Researcher: The target is a nuclear transport factor 2 family protein from Sphingobacterium: MKDQIFKLEKAYWTGMENHDLETVTNLTYFPCVLASKNGPRIMTEDDFKKVFEQAEGMEMKVNKIDDVKFHNASDEVAVIAYRIELMHKVKGEEVISKCACSSTWLKIENTWKCIQHAEADIELE

The starting design is an 87-residue minibinder: MKKEKSEVEELTKEEVEKLLAGKSLKELIEFIMYYLYYGSRSVTLTNSDGDEKTLYRSGSGPFLMYFDLMILLEDFEDIKGIKFERR

Modelled complex:
């Protein structure tokens, strides 16, 4: 189960890198619960599509994912946590960032969907 | 533990008015994200009622940060103050 869920988590990030709305939408349960340093949020499908469209053209790549932790609460509920390092391009310049992430996956009709994602920014210094 | 000095830059009223003139919400968010990526630890906005919102860089890159900023700013009107806390 760990390898299956980690594969789905990576597919989600690949979808974000490639601006692949269909892939990311199919992996997301709506509404999805989000949290970051800017506070908790509920993401509806409409808000998700709006943001995804507006963020088009913003470049981001996953450099690496490590320190993976995994817990399956049941055969239908899995939680994964990890560190991720990203490269962004902003006005042609590279920015490296890191965060600690967690995601909760729920199995619905033999299909896994992300129901929750949280991020904590990690300062590089 | 060693700590770098934080530097705070507050825009003048005229600078805020010039910055906001003709900007869409998307343009404002992109402006804020630029500063958060390039050296600001936070950006604080103040409205005409004196309410403040402080916005932070997240590690996830553009999607989650853009979503947070869109939701936080969608109904935050009459911005009169902008303050940057530098890294």

How does it sit?

Modeller: The structures and outcomes here are all computed, not measured. The binder's third helix lays P62, F63, L64, Y66 and F67 against a largely hydrophobic target surface including L34, V51 and M58, while binder D68 forms a salt bridge with target R41. The preceding loop reaches target E119 and D121, and the second helix meets target Q54 and V90. Each variant is built on the best design so far, the template.

Researcher: Would Y56W bind better or worse than the starting design?

Modeller: Neither; it is predicted to bind about the same, so the template stays. Either ring on this strand rests against target K37, and the hydrogen bond to target N38 comes from the backbone.

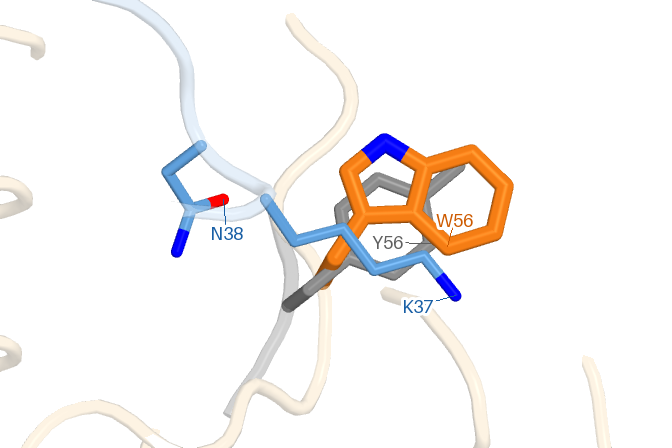
Y56W beside target K37 and N38, with the old side chain gray, the new one orange and target residues blue. Here and below, any dashes link polar atoms that lie close in one sampled model; a bond that most other predictions lack is treated as absent in the text.

Researcher: Is S60E likely to reinforce the interaction?

Modeller: No, it is predicted to undermine it. This loop residue trades its hydrogen bonds to target E119 for one to target S36, and binder R57 loses its salt bridge to target D121. A carboxylate beside E119 plausibly brings repulsion.

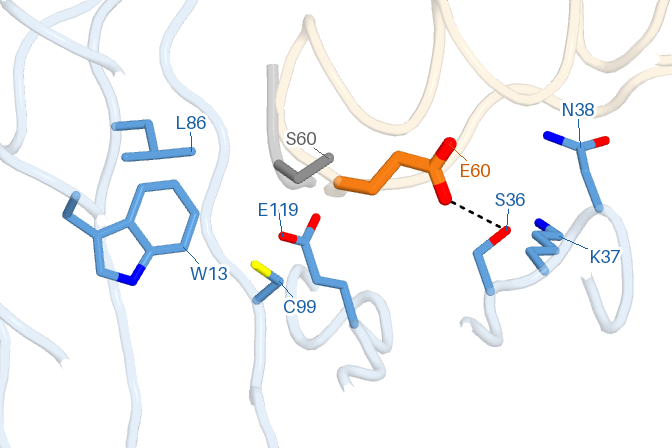
S60E with target S36, E119 and neighbors.

Researcher: Would G61S hurt the binder's grip?

Modeller: No, the predicted grip improves, and this becomes the template. Glycine only grazes the target, whereas serine meets target W13 and hydrogen-bonds to target E119 through backbone and side chain. Binder S60 gives up its own bonds to E119, so the loop may simply anchor better from position 61.

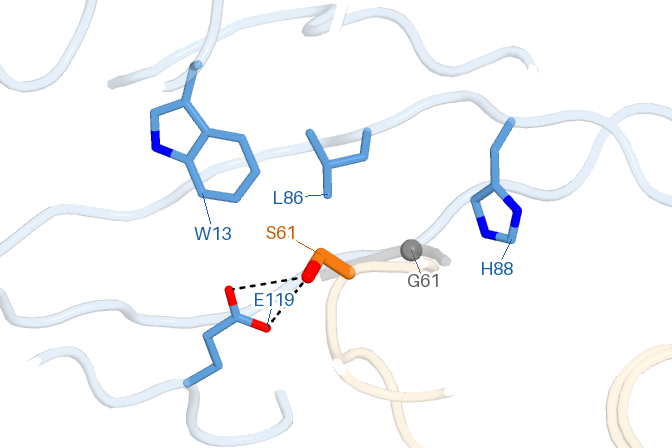
G61S among target W13, L86, H88 and E119.

Researcher: Can S58G with Y66I out-bind the template?

Modeller: Yes, in the prediction, and both carry forward. In the third helix, isoleucine loses tyrosine's hydrogen bond to target Q54 but adds target A55 to its contacts with V51, Q54 and M58. The loop glycine largely releases target K37. Neither substitution can be credited alone.

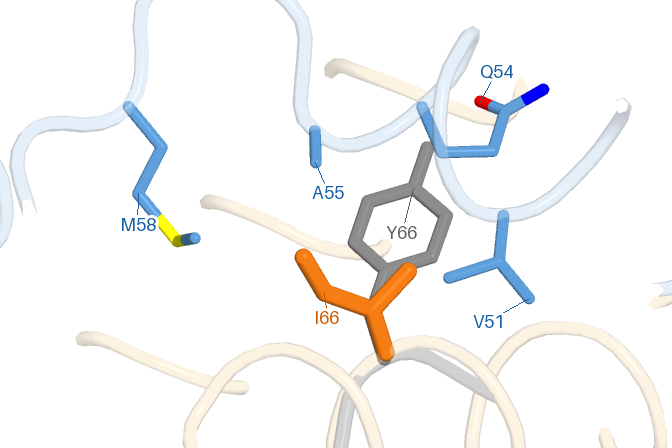
Y66I against target V51, Q54, A55 and M58.

Researcher: Would F63Y compromise the hold?

Modeller: Unlikely; the modelled hold stays about the same, and F63 remains. The ring keeps its hydrophobic neighbors, while the hydroxyl bonds to target H19 and the backbone of target M16. Those bonds may only repay the cost of taking a hydroxyl out of water.

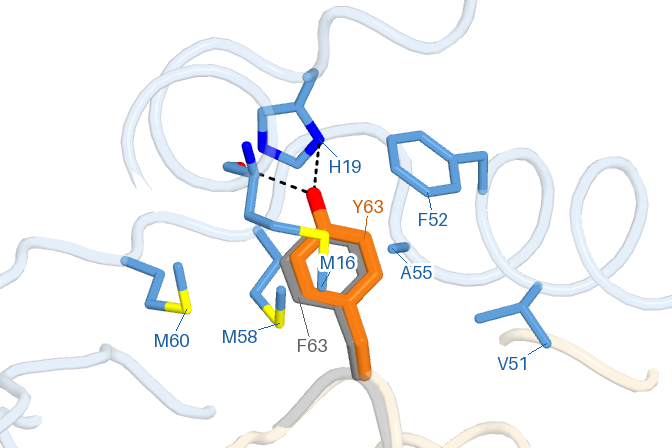
F63Y with target M16, H19, F52 and neighbors.

Researcher: Would G59N with F67A bind better or worse?

Modeller: Worse, by prediction. Phenylalanine spans target L34, R41, M43, D47 and V51, but alanine reaches only M43. That lost coverage probably outweighs the loop asparagine's new hydrogen bonds to target D121 and I122.

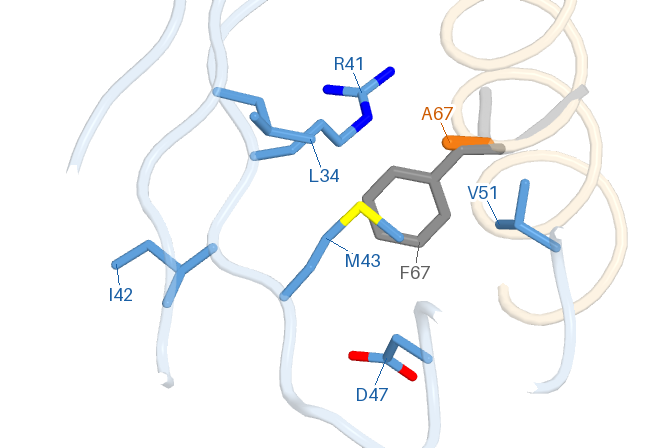
F67A facing target L34, R41, M43, D47 and V51.

Researcher: Are L55I and P62D likely to strengthen the interaction?

Modeller: No, it is expected to weaken. Strand position 55 touches target N38 either way. Proline lies against target M58, M60 and H88; aspartate hydrogen-bonds to H88 but loses M58. A charge probably suits this methionine-lined patch poorly.

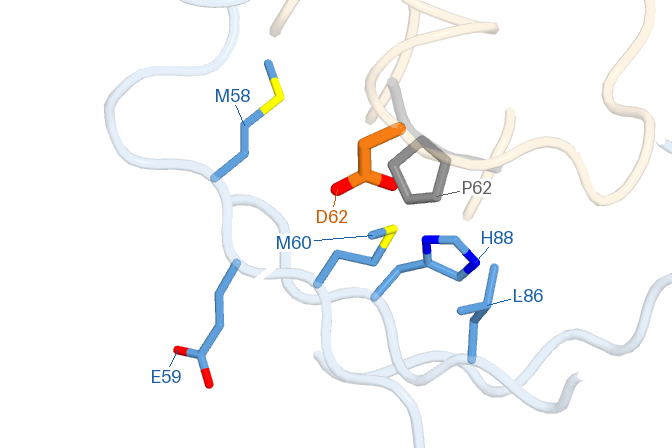
P62D near target M58, M60 and H88.

Researcher: Would S60R, S61L and F63W together hurt the grip?

Modeller: Yes, predicted binding is far weaker. Leucine cannot make serine's side-chain hydrogen bond to target E119, and arginine touches that glutamate without forming a salt bridge. Tryptophan gains target H19 but loses M58. Lost anchoring and added bulk may both contribute.

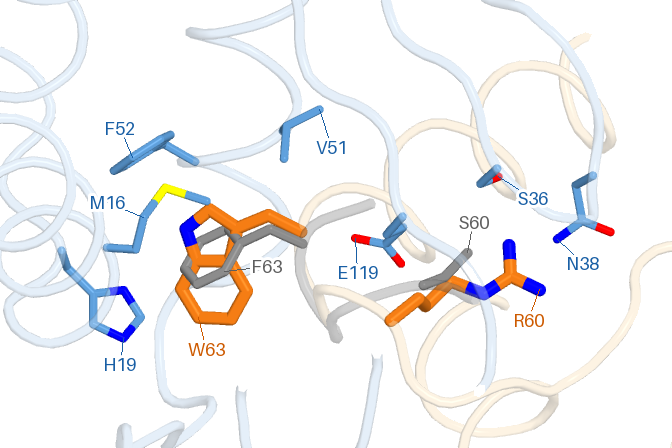
F63W and S60R with target M16, H19, F52 and E119.

Researcher: Can Y34Q out-bind the template?

Modeller: No, it is predicted to tie, and is not kept. Glutamine on the second helix meets target V90 and K91 as tyrosine does, suggesting the ring is dispensable.

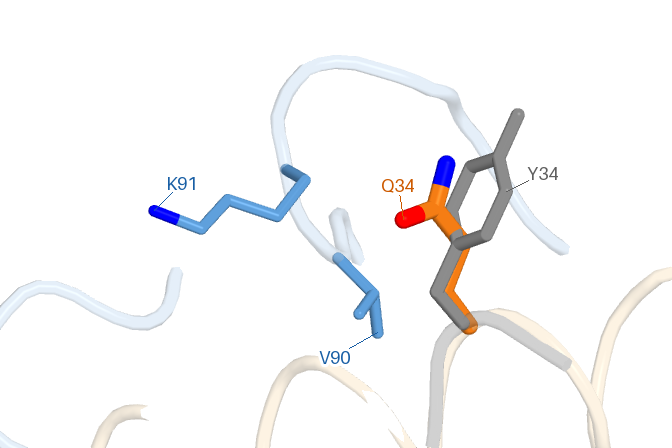
Y34Q beside target V90 and K91.

Researcher: Would K26Q with I29V compromise the hold?

Modeller: Yes, the computed hold loosens. Both sit in the second helix. Glutamine still hydrogen-bonds to target Q54 and E56 but no longer lies against E56, and the shorter valine scarcely reaches Q54. Thinner packing is a plausible cause.

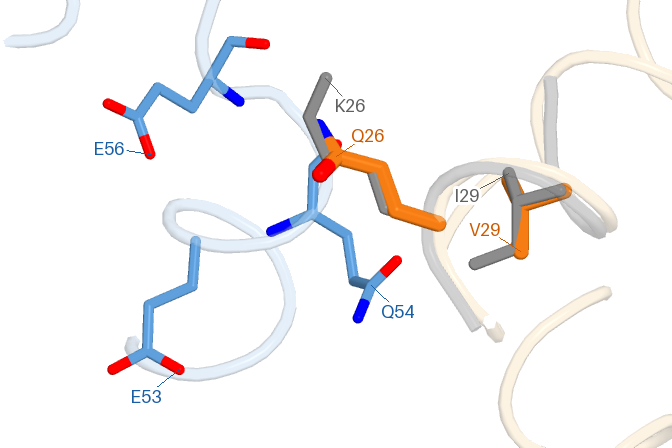
K26Q and I29V near target E53, Q54 and E56.

Researcher: Would I66T with D68L bind better or worse?

Modeller: The prediction is worse, and the pose shifts. Threonine keeps target V51 and gains M43 but loses Q54, A55 and M58. Leucine forfeits the salt bridge to target R41 and the hydrogen bond to N38. Each substitution seems to mismatch the polarity of its surroundings.

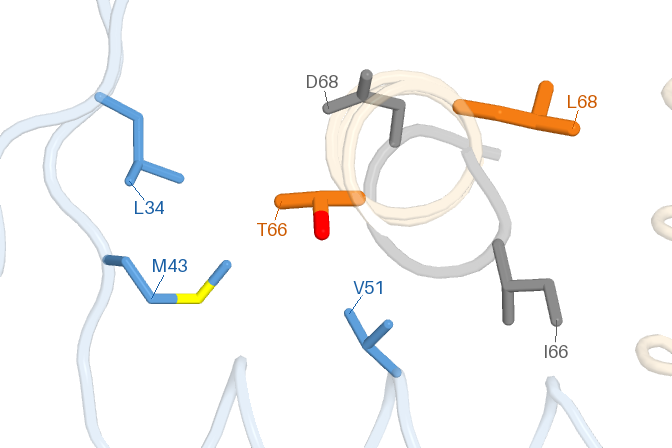
I66T and D68L near target L34, M43 and V51, with the old binder laid onto the new pose.

Researcher: Is the interaction likely to be reinforced by K26R, P62E and F63Y?

Modeller: No, the prediction has it undermined. Arginine preserves lysine's hydrogen bonds, glutamate bonds to target H88 and tyrosine to target M16 and H19, yet binder positions 62 and 63 both lose target M58. Since F63Y alone is neutral, suspicion falls on another acid at 62, though it is not isolated.

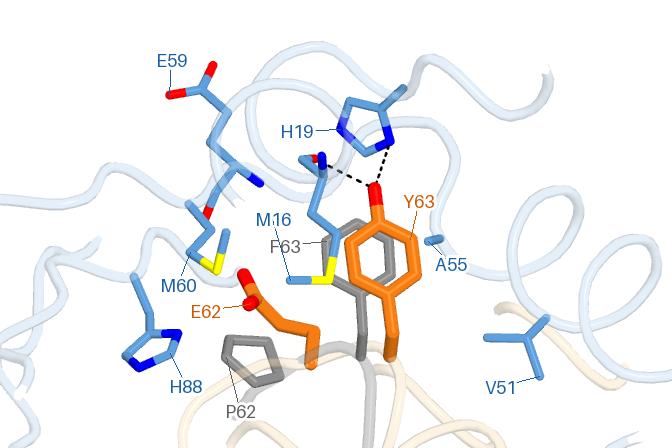
F63Y and P62E with target M16, H19, M60 and H88.

Researcher: Would I29V, L64R and F67W hurt the grip?

Modeller: Yes, modelled binding drops sharply. Arginine hydrogen-bonds to target S36 and G39 but puts a positive charge near target R41, which probably repels it. Tryptophan keeps phenylalanine's partners and adds target I42, while valine again nearly loses target Q54.

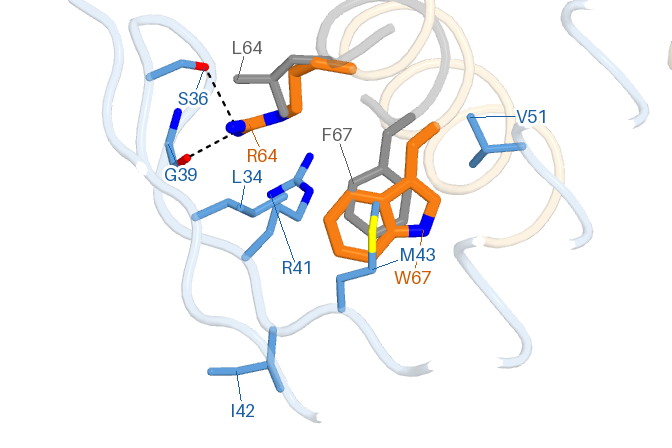
F67W and L64R among target L34, S36, G39, R41 and I42.

Researcher: Can a variant with T54I, Y56A and F67Y out-bind the template?

Modeller: No, it is predicted to fall short. On the strand, position 54 loses a marginal touch with target N38, and alanine retains the contacts with target K37 and N38. Tyrosine at 67 even adds hydrogen bonds to target I42 and D47. The contacts don't explain this result.

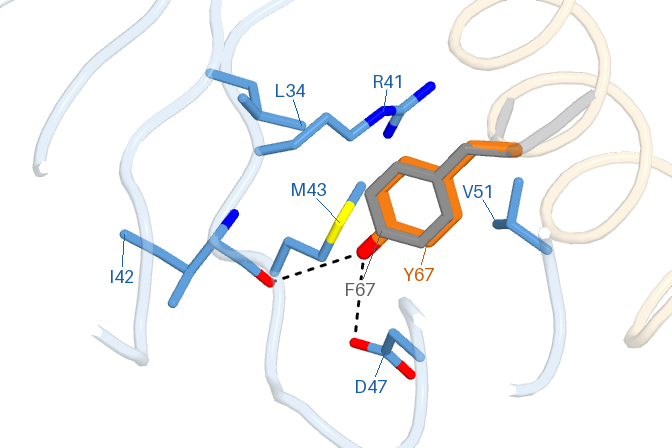
F67Y with target I42, D47 and neighbors.

Researcher: Would I29L, M33K and L64Y compromise the hold?

Modeller: Yes, severely, according to the prediction. Leucine still meets target Q54, lysine engages target Q54 and M58, and tyrosine extends from target E119 to L34, M43 and H117. But the pose shifts, and binder L25 and K26 lose contacts with Q54. The larger ring may push the binder out of position.

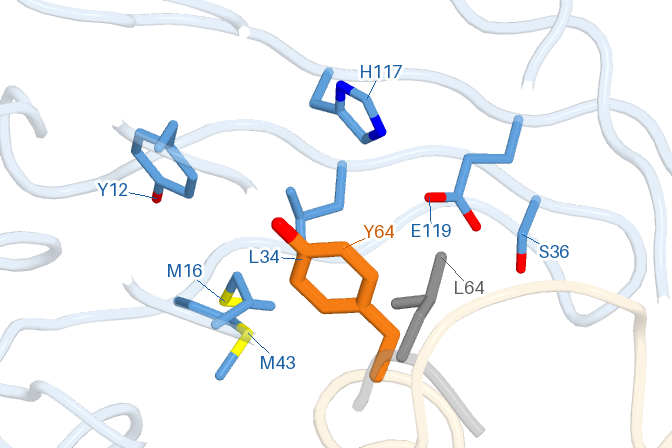
L64Y among target L34, M43, H117 and E119.

Researcher: Would D68E bind better or worse?

Modeller: Neither; computed binding is about level, so the template is unchanged. The longer acid touches target N38 instead of hydrogen-bonding to it and preserves the salt bridge to target R41, which may be what matters.

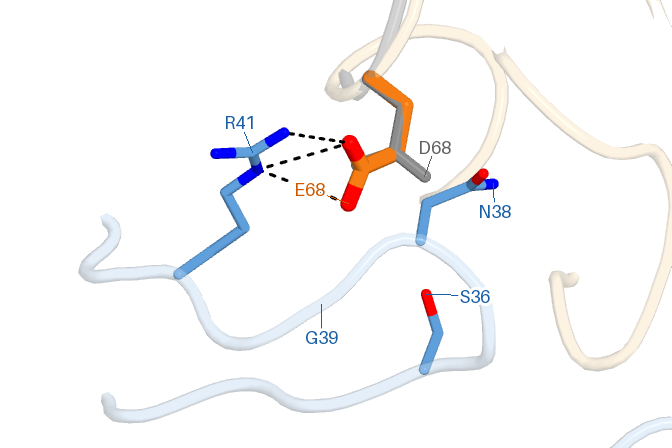
D68E beside target N38 and R41.

Researcher: Are E30T, F63L and D68G likely to reinforce the interaction?

Modeller: No, it is expected to be much weaker. Position 30 hardly reaches the target either way. Leucine loses target A55, M58 and M60, and glycine removes the bonds to target R41 and N38. The third helix probably suffers from losing packing and charge pairing together.

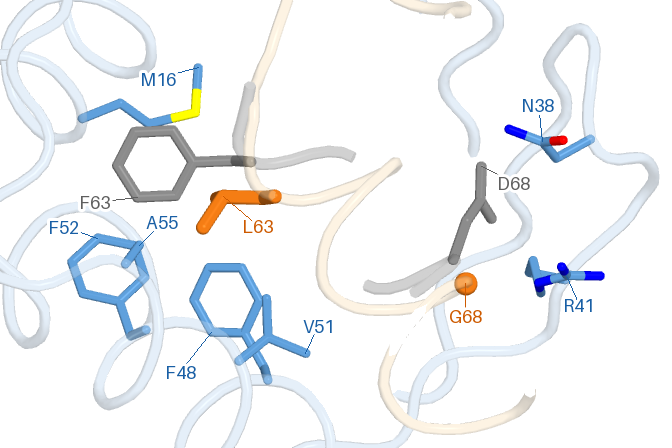
F63L and D68G with target M16, N38, R41, F52 and A55.

Researcher: Would Y38R, S61Y and I71M hurt the grip?

Modeller: Yes, predicted binding weakens. The loop arginine forms a salt bridge with target E93 but loses V95, and methionine slips off target R41. Tyrosine at 61 gives up target W13 and the bonds to E119, again suggesting that this site prefers something small and polar.

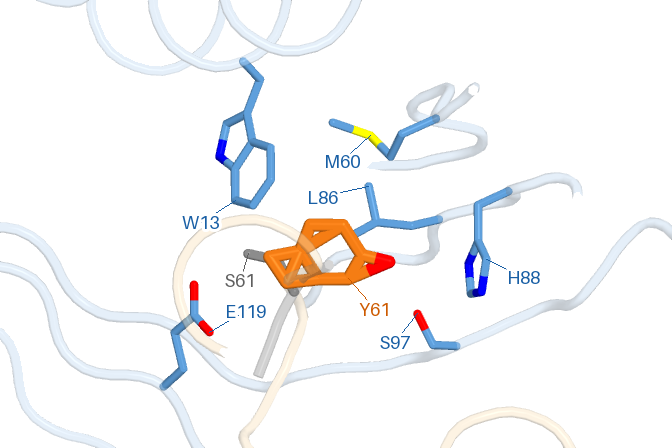
S61Y near target W13, L86, H88 and E119.

Researcher: Can Y34Q, G59N and D68E together out-bind the template?

Modeller: Yes, they are predicted to, and all three carry forward. Glutamine keeps target K91 but loses V90, glutamate maintains the bridge to target R41, and asparagine gains a backbone hydrogen bond to target D121, which glycine only skims. Y34Q and D68E each tie alone, so G59N may be responsible, but so may the combination. Its earlier loss alongside F67A probably reflects the missing ring.

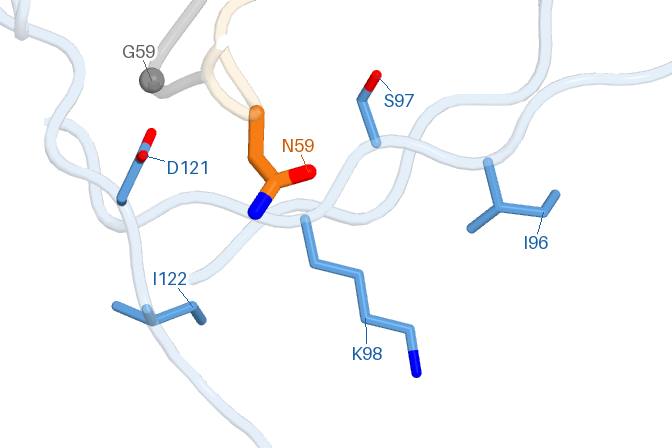
G59N near target S97, D121 and I122, with the old binder laid onto the new pose.

Researcher: Which design comes out best overall?

Modeller: That last variant, predicted to bind far better than the start. It carries Y34Q, S58G, G59N, G61S, Y66I and D68E: MKKEKSEVEELTKEEVEKLLAGKSLKELIEFIMQYLYYGSRSVTLTNSDGDEKTLYRGNSSPFLMIFELMILLEDFEDIKGIKFERR

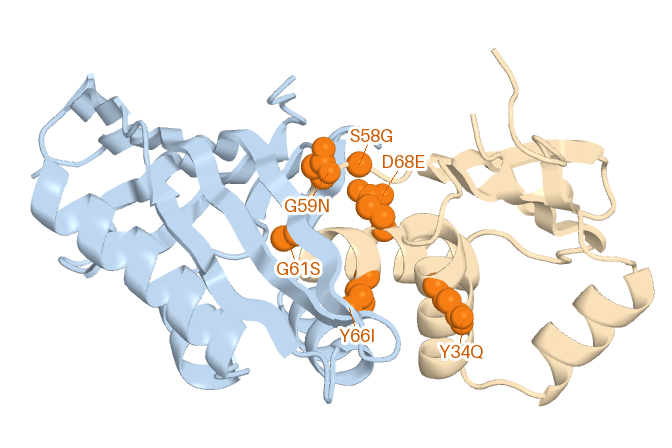
The final complex, target pale blue and binder pale orange, with side chains that differ from the start as orange spheres.

Researcher: What does this target want from a binder?

Modeller: The predictions favor a closely fitted hydrophobic face on the third helix: proline at 62, phenylalanine or tyrosine at 63, leucine at 64, isoleucine at 66 and phenylalanine at 67. Beside it, either acid at 68 can pair with target R41. In the loop, they favor serine at 61 bonding to target E119, the only gain traced to a single substitution, with glycine at 58 and asparagine at 59 supported in combinations. Binder K26 and I29 appear to secure the edge near target Q54, while position 34 accepts tyrosine or glutamine.

They disfavor acids at 60 or 62, bulk at 61, arginine or tyrosine at 64, stripping the rings from 63 or 67, and removing the charge at 68, though most of that evidence comes from combined substitutions. Extra hydrogen bonds do not reliably improve predicted binding, particularly when hydrophobic contact is lost along the way.